# A nanobody against UPF0235 protein MBEBAB_0597

The starting design was a nanobody (VHH) modelled against a helix and nearby loops of UPF0235 protein MBEBAB_0597. All structures and outcomes here are computed predictions, untested by experiment.

Target: MTRLTVRLTPRGGADCIDGWETDAGGRPVLKVRVRAAPTDGQANAGLLVLIARTLKIPKSDVALARGASARVKTLEITGLSEAEIRARLDLDG

Starting nanobody: QVQLQESGGGLVQAGGSLRLSCAASGFTVSSALMGWYRQAPGKEREFVAAISRRGNTYYADSVKGRFTISRDNAKNTVYLQMNSLKPEDTAVYYCAAIAVIDGELGFYWGQGTQVTVSS

Modelled complex:
């Protein structure tokens, strides 16, 4: 299990991953946009689908651990190390 | 037809070096995320290293500083240079590719090559 910190921007015009940033504590945060998200549940569902599709893993291996109502969220990824996650996120861009 | 053919495995003493090769056909290695995974007896297959289409490299913590992934686009081949080998590096090493072929994203594996590091 690997934890992934994400900053989610709903209504971002596209479903895409915008790259990495560093928070105030020096921790990596993945920037993600989803196209339309009128509710937290829809934005969260869109996020989980996008991450699973990008990482090429089953949706059930991506879980929301923290931040259901926050822009900064913590995901739990089953079956991939941090290095492997980073490599797979570099697939498209 | 996508094919990945590994070579270069063998028996080596601890502290030694090996270079694995992965010759690809059916796609261009520069158009794919290319990588190496390994599976030791009684363990699950684990990520070792990857090289992206842009040439960025990624390594598991257990191999950082000892292993180097590289790519030769003219030979359509990916390499894993393994230095300072340890007995815990003993495994079958698999070449892998994530590539878009005919508009479909696919995940492809080689047959594997055995690496054995004796103490």
């Amino acid at each position: 299990m690997t934890r992934l910190t994400v900053r989610l921007t709903p209504r971002g015009g596209a479903d895409c991953i915008d790259g990495w940033e560093t928070d105030a504590g020096g921790r990596p945060v993945l920037k993600v946009r989803v196209r339309a998200a009128p509710t937290d549940g829809q934005a969260n569902a869109g996020l989980l689908v996008l991450i699973a599709r990008t990482l090429k893993i089953p949706k059930s291996d991506v879980a929301l651990a923290r931040g259901a109502s926050a822009r900064v969220k913590t995901l739990e990824i089953t079956g991939l190390s941090e290095a492997e996650i980073r490599a797979r996120l570099d697939l498209d861009g | 037809q996508v094919q990945l053919q590994e070579s270069g495995g063998g028996l080596v003493q601890a502290g030694g070096s090996l270079r694995l090769s992965c010759a690809a056909s059916g796609f261009t290695v520069s158009s794919a995320l290319m990588g190496w995974y390994r599976q030791a007896p009684g363990k699950e297959r684990e990520f070792v290293a990857a090289i992206s289409r842009r040439g960025n490299t990624y390594y598991a913590d257990s191999v950082k500083g000892r292993f180097t992934i590289s790519r030769d686009n003219a030979k359509n081949t990916v390499y894993l240079q393994m230095n300072s080998l340890k007995p815990e590096d003993t495994a079958v090493y698999y070449c892998a590719a994530i590539a878009v072929i005919d508009g479909e994203l696919g995940f492809y594996w080689g047959q594997g090559t055995q690496v054995t590091v004796s103490s």

Numbering is sequential along each chain rather than by an antibody scheme, and residues belong to the nanobody unless marked as the target's.

Framework residues Tyr37 and Phe47, with Leu33 of CDR1, covered Ala83, Glu84, Ala87 and Arg88 of the target helix. In CDR2, Ser52, Asn56 and Tyr58 hydrogen-bonded to target Asp90, while Arg53 and Arg54 bonded to the target backbone just beyond it. In CDR3, Ile98 lay against target Arg88 and Leu91, and Leu105 against target Lys56 and Leu91.

Each trial was compared with the reference, the best design up to that point.

## Trial 1: Leu105→Ile

Swapped into the starting design, Leu105→Ile boosted predicted binding and was kept. Isoleucine, which branches closer to the backbone, stayed against target Lys56 but left target Leu91. Phe107 gained contact with target Lys56, while Arg53 lost its bond to the target backbone. The extra packing around the lysine may have outweighed the losses.

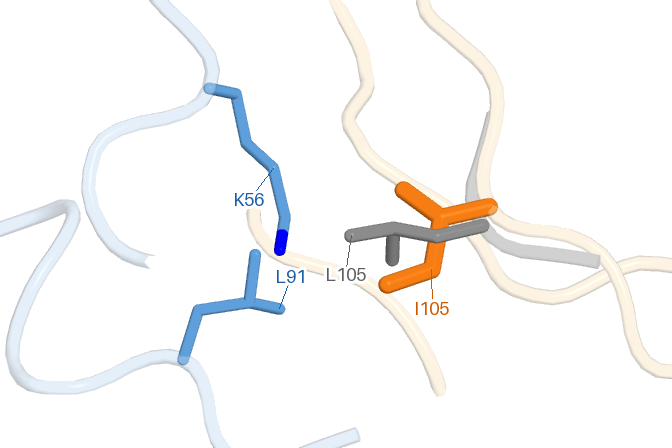
Leu105→Ile, with the old side chain in gray, the new one in orange, and target Lys56 and Leu91 in blue. In every panel, a dashed line is a polar contact in that particular model; the text goes by what most predictions agree on, which may be fewer bonds.

## Trial 2: Ser52→Asn/Phe107→Tyr

The computed effect of Ser52→Asn/Phe107→Tyr was strongly unfavorable for binding. Ser52 had bonded to target Asp90, and Phe107 had rested on target Lys56 and Arg88. Both side chains grew, which could have crowded either site, but the variant could not be placed reliably on the target.

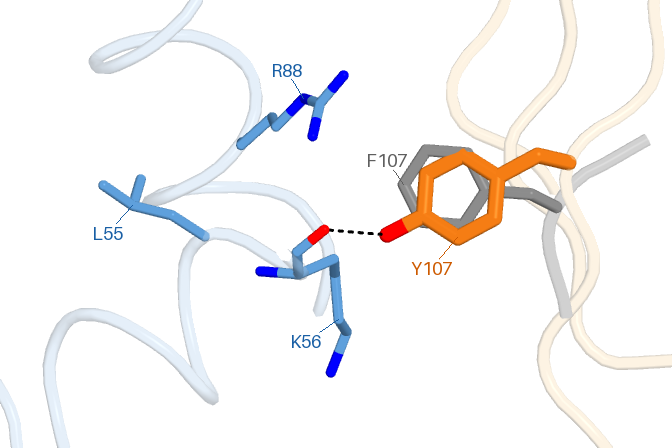
Phe107→Tyr beside target Leu55, Lys56 and Arg88.

## Trial 3: Ile98→Ala

Introducing Ile98→Ala was predicted to lower binding sharply, and no dependable pose emerged. In the reference, Ile98 lay against target Leu91. Trimming it to a methyl group probably removed hydrophobic bulk that seated CDR3 on the target.

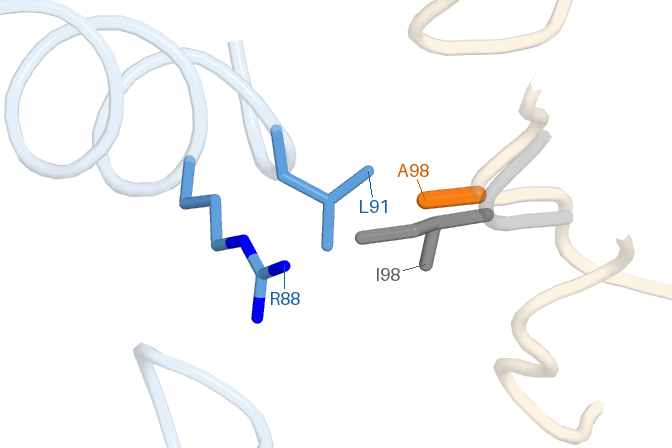
Ile98→Ala with target Arg88 and Leu91.

## Trial 4: Ile98→Leu

For Ile98→Leu, the modelled binding outlook was about neutral, so the reference stood. Leucine retained the contact with target Leu91 and reached target Lys56, which Phe107 no longer packed against. Unlike alanine, an equally large hydrophobic side chain seemed an adequate substitute.

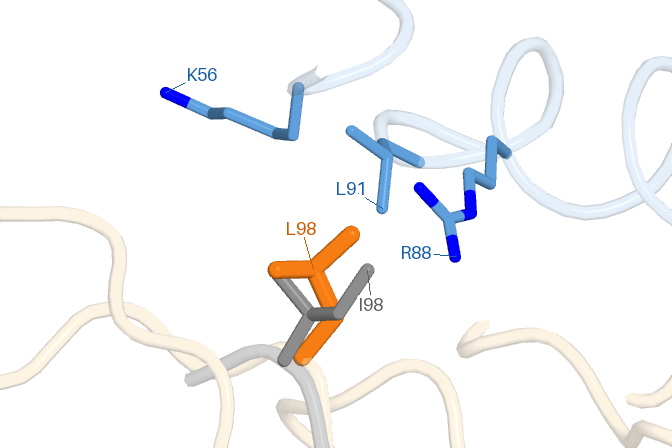
Ile98→Leu with target Lys56, Arg88 and Leu91.

## Trial 5: Gly106→Ser/Phe107→Ile

Gly106→Ser/Phe107→Ile made the nanobody a tighter binder in the prediction, and both mutations were carried forward. Position 106 had no lasting target contact before or after. Ile107 only grazed target Arg88, giving up the ring's packing there and on target Lys56, but Ile105 now reached target Leu91. The loop may have settled more favorably, though neither mutation could be credited alone.

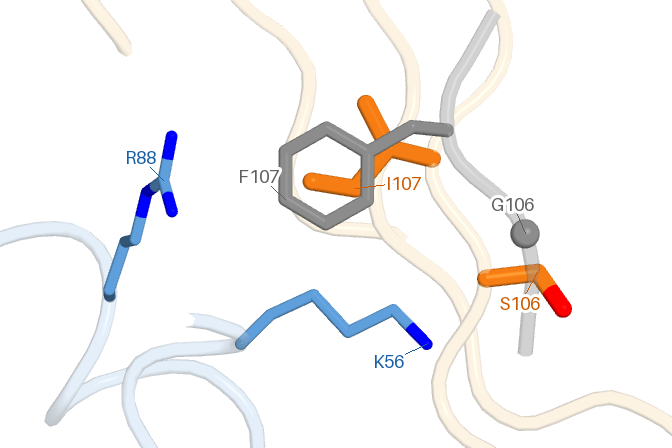
Gly106→Ser/Phe107→Ile with target Lys56 and Arg88.

## Trial 6: Tyr59→Phe/Ile105→Trp

Placed in the reference, Tyr59→Phe/Ile105→Trp improved computed binding, and both were retained. Position 59 merely brushed target Ala83 with or without its hydroxyl. Trp105 kept the contacts with target Lys56 and Leu91, and Arg53 regained its hydrogen bond to that leucine's backbone. The broad indole may have covered this patch better, but its share was not isolated.

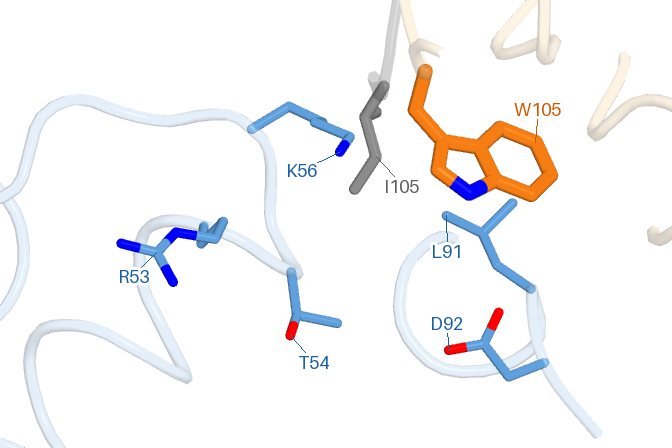
Ile105→Trp among target Arg53, Thr54, Lys56, Leu91 and Asp92.

## Trial 7: Ser52→Asn/Ile101→Val

Ser52→Asn/Ile101→Val had an unfavorable effect on predicted binding. Asn52 scarcely met target Asp90, and the hydrogen bonds to it from positions 52 and 56 both disappeared, although Arg53 gained a salt bridge to target Asp92. Since position 101 made no consistent target contact, the likelier cause was the longer amide disturbing a network that serine had fitted.

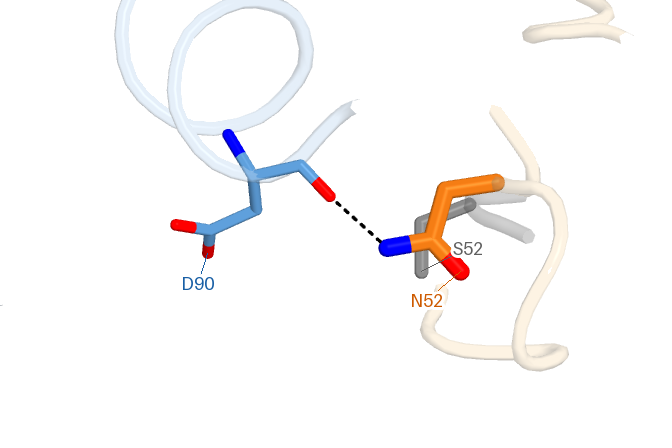
Ser52→Asn beside target Asp90.

## Trial 8: Trp105→Asp

Introducing Trp105→Asp raised predicted binding, giving a new reference. Aspartate gave up target Leu91 but still lay against target Lys56 and now formed a salt bridge with it. Ile98 also gained contact with that lysine, while Arg54 stopped packing against target Gly93. Pairing with the lysine's charge apparently mattered more than covering the patch with a large ring.

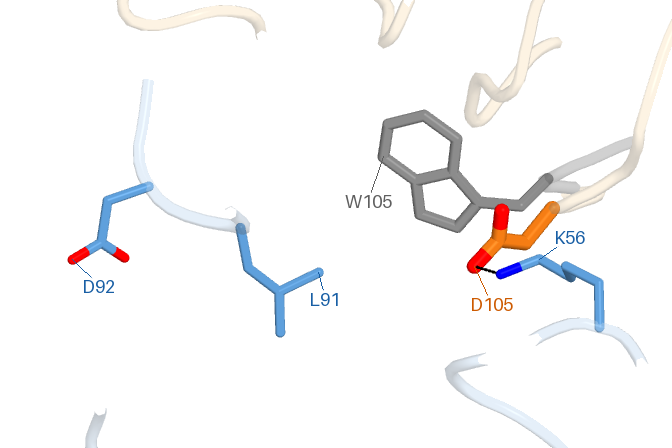
Trp105→Asp with target Lys56, Leu91 and Asp92.

## Trial 9: Arg54→Tyr/Tyr58→Glu

With Arg54→Tyr/Tyr58→Glu, the computed binding outlook was strongly negative, and the pose was uncertain. In the reference, Arg54 formed a salt bridge with target Asp90 and bonded to the backbone of target Asp92, while Tyr58 spanned target Arg86, Ala87 and Asp90. Removing a positive charge and adding a negative one plausibly suited this acidic loop poorly.

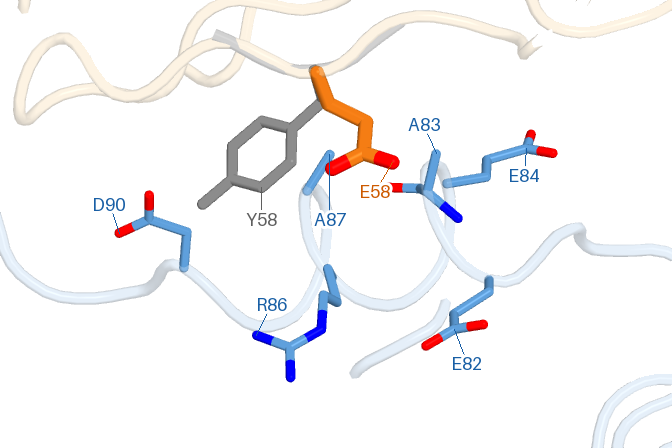
Tyr58→Glu, laid onto the earlier design's pose, near target Ala83, Arg86, Ala87 and Asp90.

## Trial 10: Ile98→Leu/Ile107→Pro

Ile98→Leu/Ile107→Pro was expected to make a looser binder than the reference. Both isoleucines had lain against target Lys56, and Ile98 against target Arg88 too. Leu98 only skimmed that arginine, and Pro107 held no stable contact. Because leucine had been tolerated earlier, suspicion fell on proline, whose constrained backbone may have reshaped CDR3.

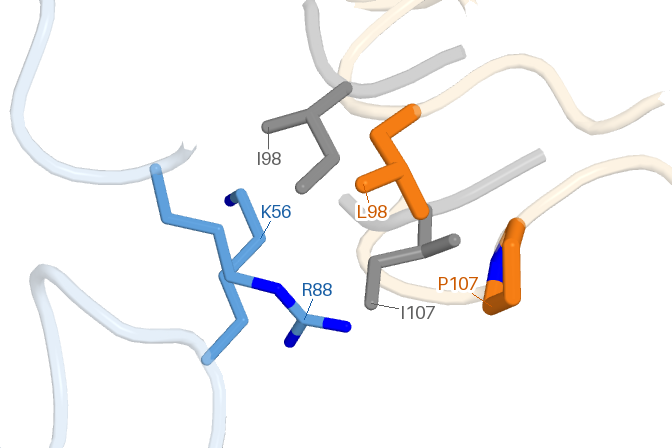
Ile98→Leu/Ile107→Pro with target Lys56 and Arg88.

## Trial 11: Tyr58→Glu/Phe59→Ile

Swapped into the reference, Tyr58→Glu/Phe59→Ile severely impaired modelled binding. Glu58 formed a salt bridge with target Arg86 and still touched target Ala87, but let go of target Asp90. The pose shifted, and Arg54 lost its bridge to that aspartate. Position 59 remained marginal. One new charge pair seemed a poor exchange for the tyrosine's ring and hydrogen bond.

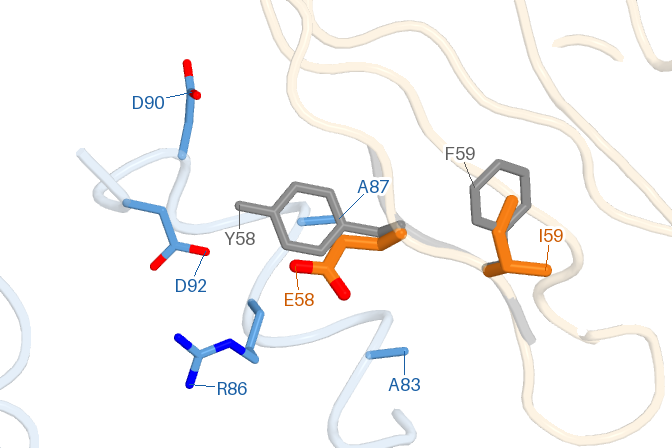
Tyr58→Glu/Phe59→Ile with target Ala83, Arg86, Ala87, Asp90 and Asp92.

## Trial 12: Tyr58→His/Asp105→Gln

The predicted effect of Tyr58→His/Asp105→Gln on binding was highly unfavorable. His58 kept all of tyrosine's contacts, and Phe47 gained one with target Ala87. Neutral Gln105 replaced the packing and salt bridge at target Lys56 with a backbone hydrogen bond. The lost charge pair and the smaller ring may both have contributed, but the contacts did not fully explain so large a drop.

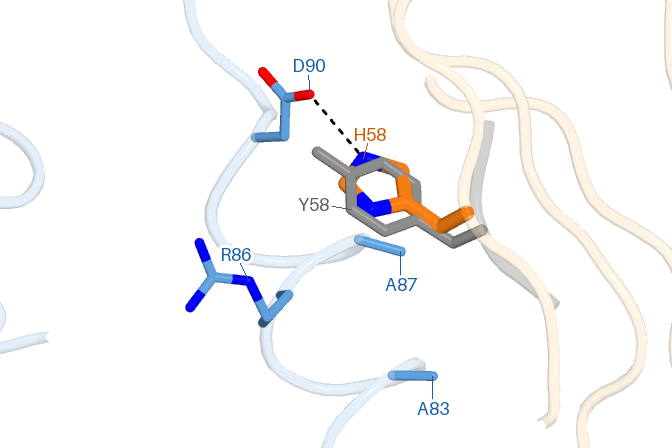
Tyr58→His with target Ala83, Arg86, Ala87 and Asp90.

## Trial 13: Tyr58→Asn

Introducing Tyr58→Asn greatly lowered expected binding and left no trustworthy pose. This single mutation isolated the tyrosine's importance. Asparagine can hydrogen-bond, but it was probably too small to cover target Arg86 and Ala87 while also reaching target Asp90.

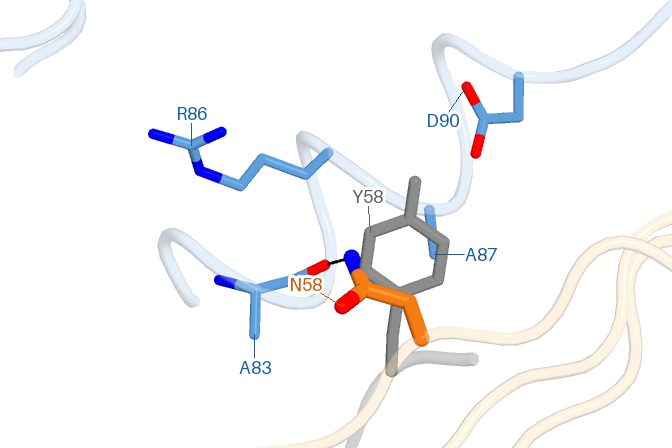
Tyr58→Asn beside target Ala83, Arg86, Ala87 and Asp90.

## Trial 14: Leu33→Pro/Tyr58→Ile

For Leu33→Pro/Tyr58→Ile, the predicted binding outlook was very poor, with no convincing placement on the target. Leu33 had covered target Ala87 and Arg88, next to the patch under Tyr58. Proline can distort a strand, and isoleucine's side chain cannot hydrogen-bond to target Asp90, so either mutation could have been responsible.

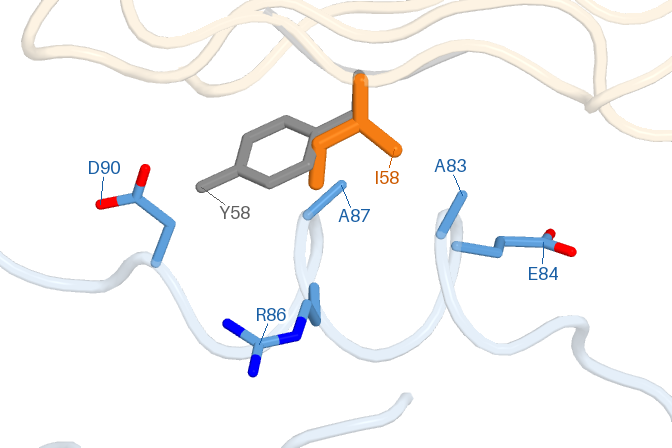
Tyr58→Ile, superimposed on the earlier design's pose, near target Arg86, Ala87 and Asp90.

## Trial 15: Ile98→Leu

Ile98→Leu, now in the reference carrying Asp105, was computed to bind about as tightly and was not kept. Leucine preserved the contacts with target Lys56 and Arg88, although Asp105 lost its packing against the lysine. This supported the inference that proline, alone or in combination, caused the decline in trial 10.

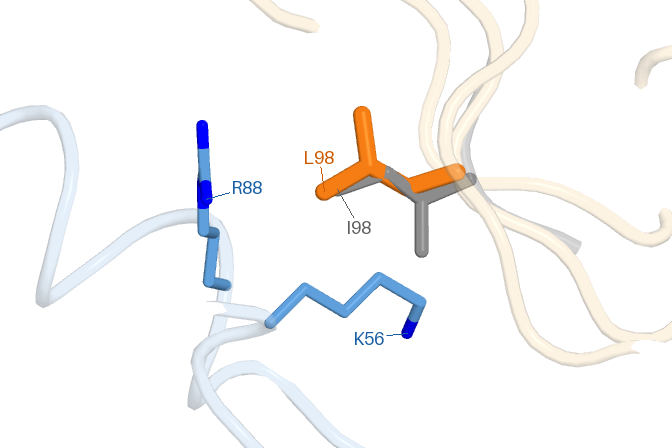
Ile98→Leu beside target Lys56 and Arg88.

## Trial 16: Ser52→Asn/Asp105→Pro

Built into the reference, Ser52→Asn/Asp105→Pro badly impaired predicted binding, and the complex could not be modelled with confidence. Ser52 had bonded to target Asp90, and Asp105 had paired with target Lys56. Proline removed the charge, while asparagine may again have disturbed the CDR2 network.

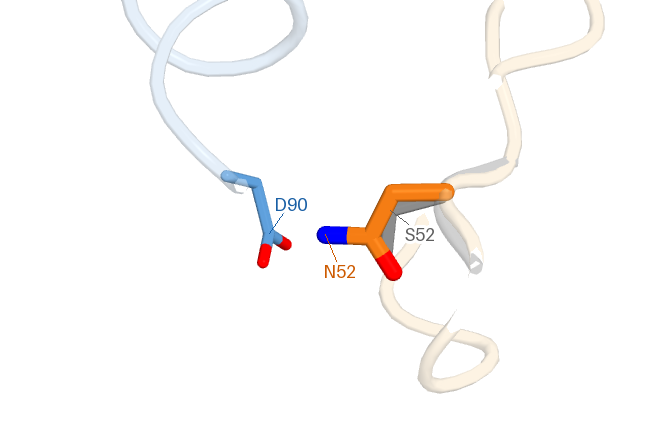
Ser52→Asn, laid onto the earlier design's pose, beside target Asp90.

## Trial 17: Ser52→Tyr/Ile107→Phe

Ser52→Tyr/Ile107→Phe had a strongly unfavorable effect on computed binding, and no reliable pose resulted. Ile107 had rested on target Lys56, as phenylalanine had in an earlier reference. The likelier problem was therefore a bulky tyrosine in serine's place beside target Asp90, though the two mutations were not separated.

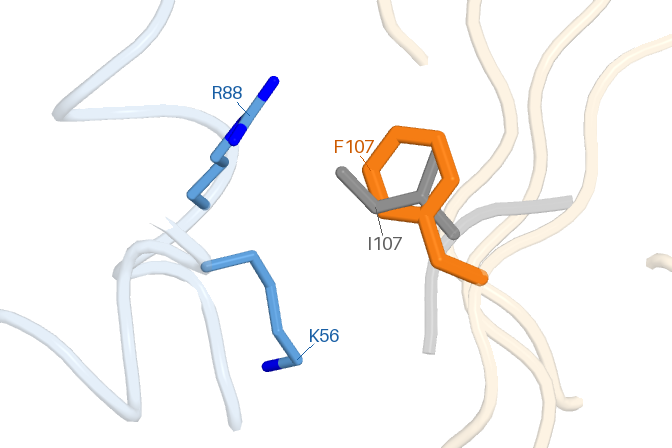
Ile107→Phe, superimposed on the earlier design's pose, with target Lys56 and Arg88.

## The resulting design

The best design came from trial 8 and carried Tyr59→Phe/Leu105→Asp/Gly106→Ser/Phe107→Ile relative to the start. It was predicted to bind far better than the starting nanobody, with a confidently modelled interface.

Final nanobody: QVQLQESGGGLVQAGGSLRLSCAASGFTVSSALMGWYRQAPGKEREFVAAISRRGNTYFADSVKGRFTISRDNAKNTVYLQMNSLKPEDTAVYYCAAIAVIDGEDSIYWGQGTQVTVSS

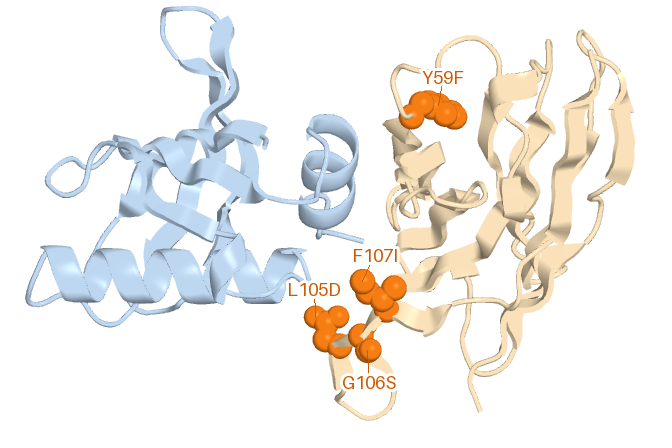
The whole final complex, with the target in pale blue, the nanobody in pale orange, and side chains that differ from the start as orange spheres.

## What this target wants from a binder

The predictions favored surrounding target Asp90 with a small hydroxyl side chain at 52, arginine at 54, asparagine at 56 and tyrosine at 58, whose ring also covered the helix. Leu33, Tyr37 and Phe47 completed the helix contact, though none was tested alone.

Around target Lys56 and Arg88, they favored aspartate at 105 for a salt bridge to the lysine, with isoleucine or leucine at 98 for packing. Ile107 also lay against the lysine, but like Phe59 and Ser106, it arrived in a pair and its own benefit remained uncertain.

The predictions argued against shrinking Ile98 to alanine or replacing Tyr58, most directly with asparagine. Variants with larger residues at 52, tyrosine at 54, or proline at 33, 105 or 107 also fared worse, although each carried a second mutation that may have shared the blame.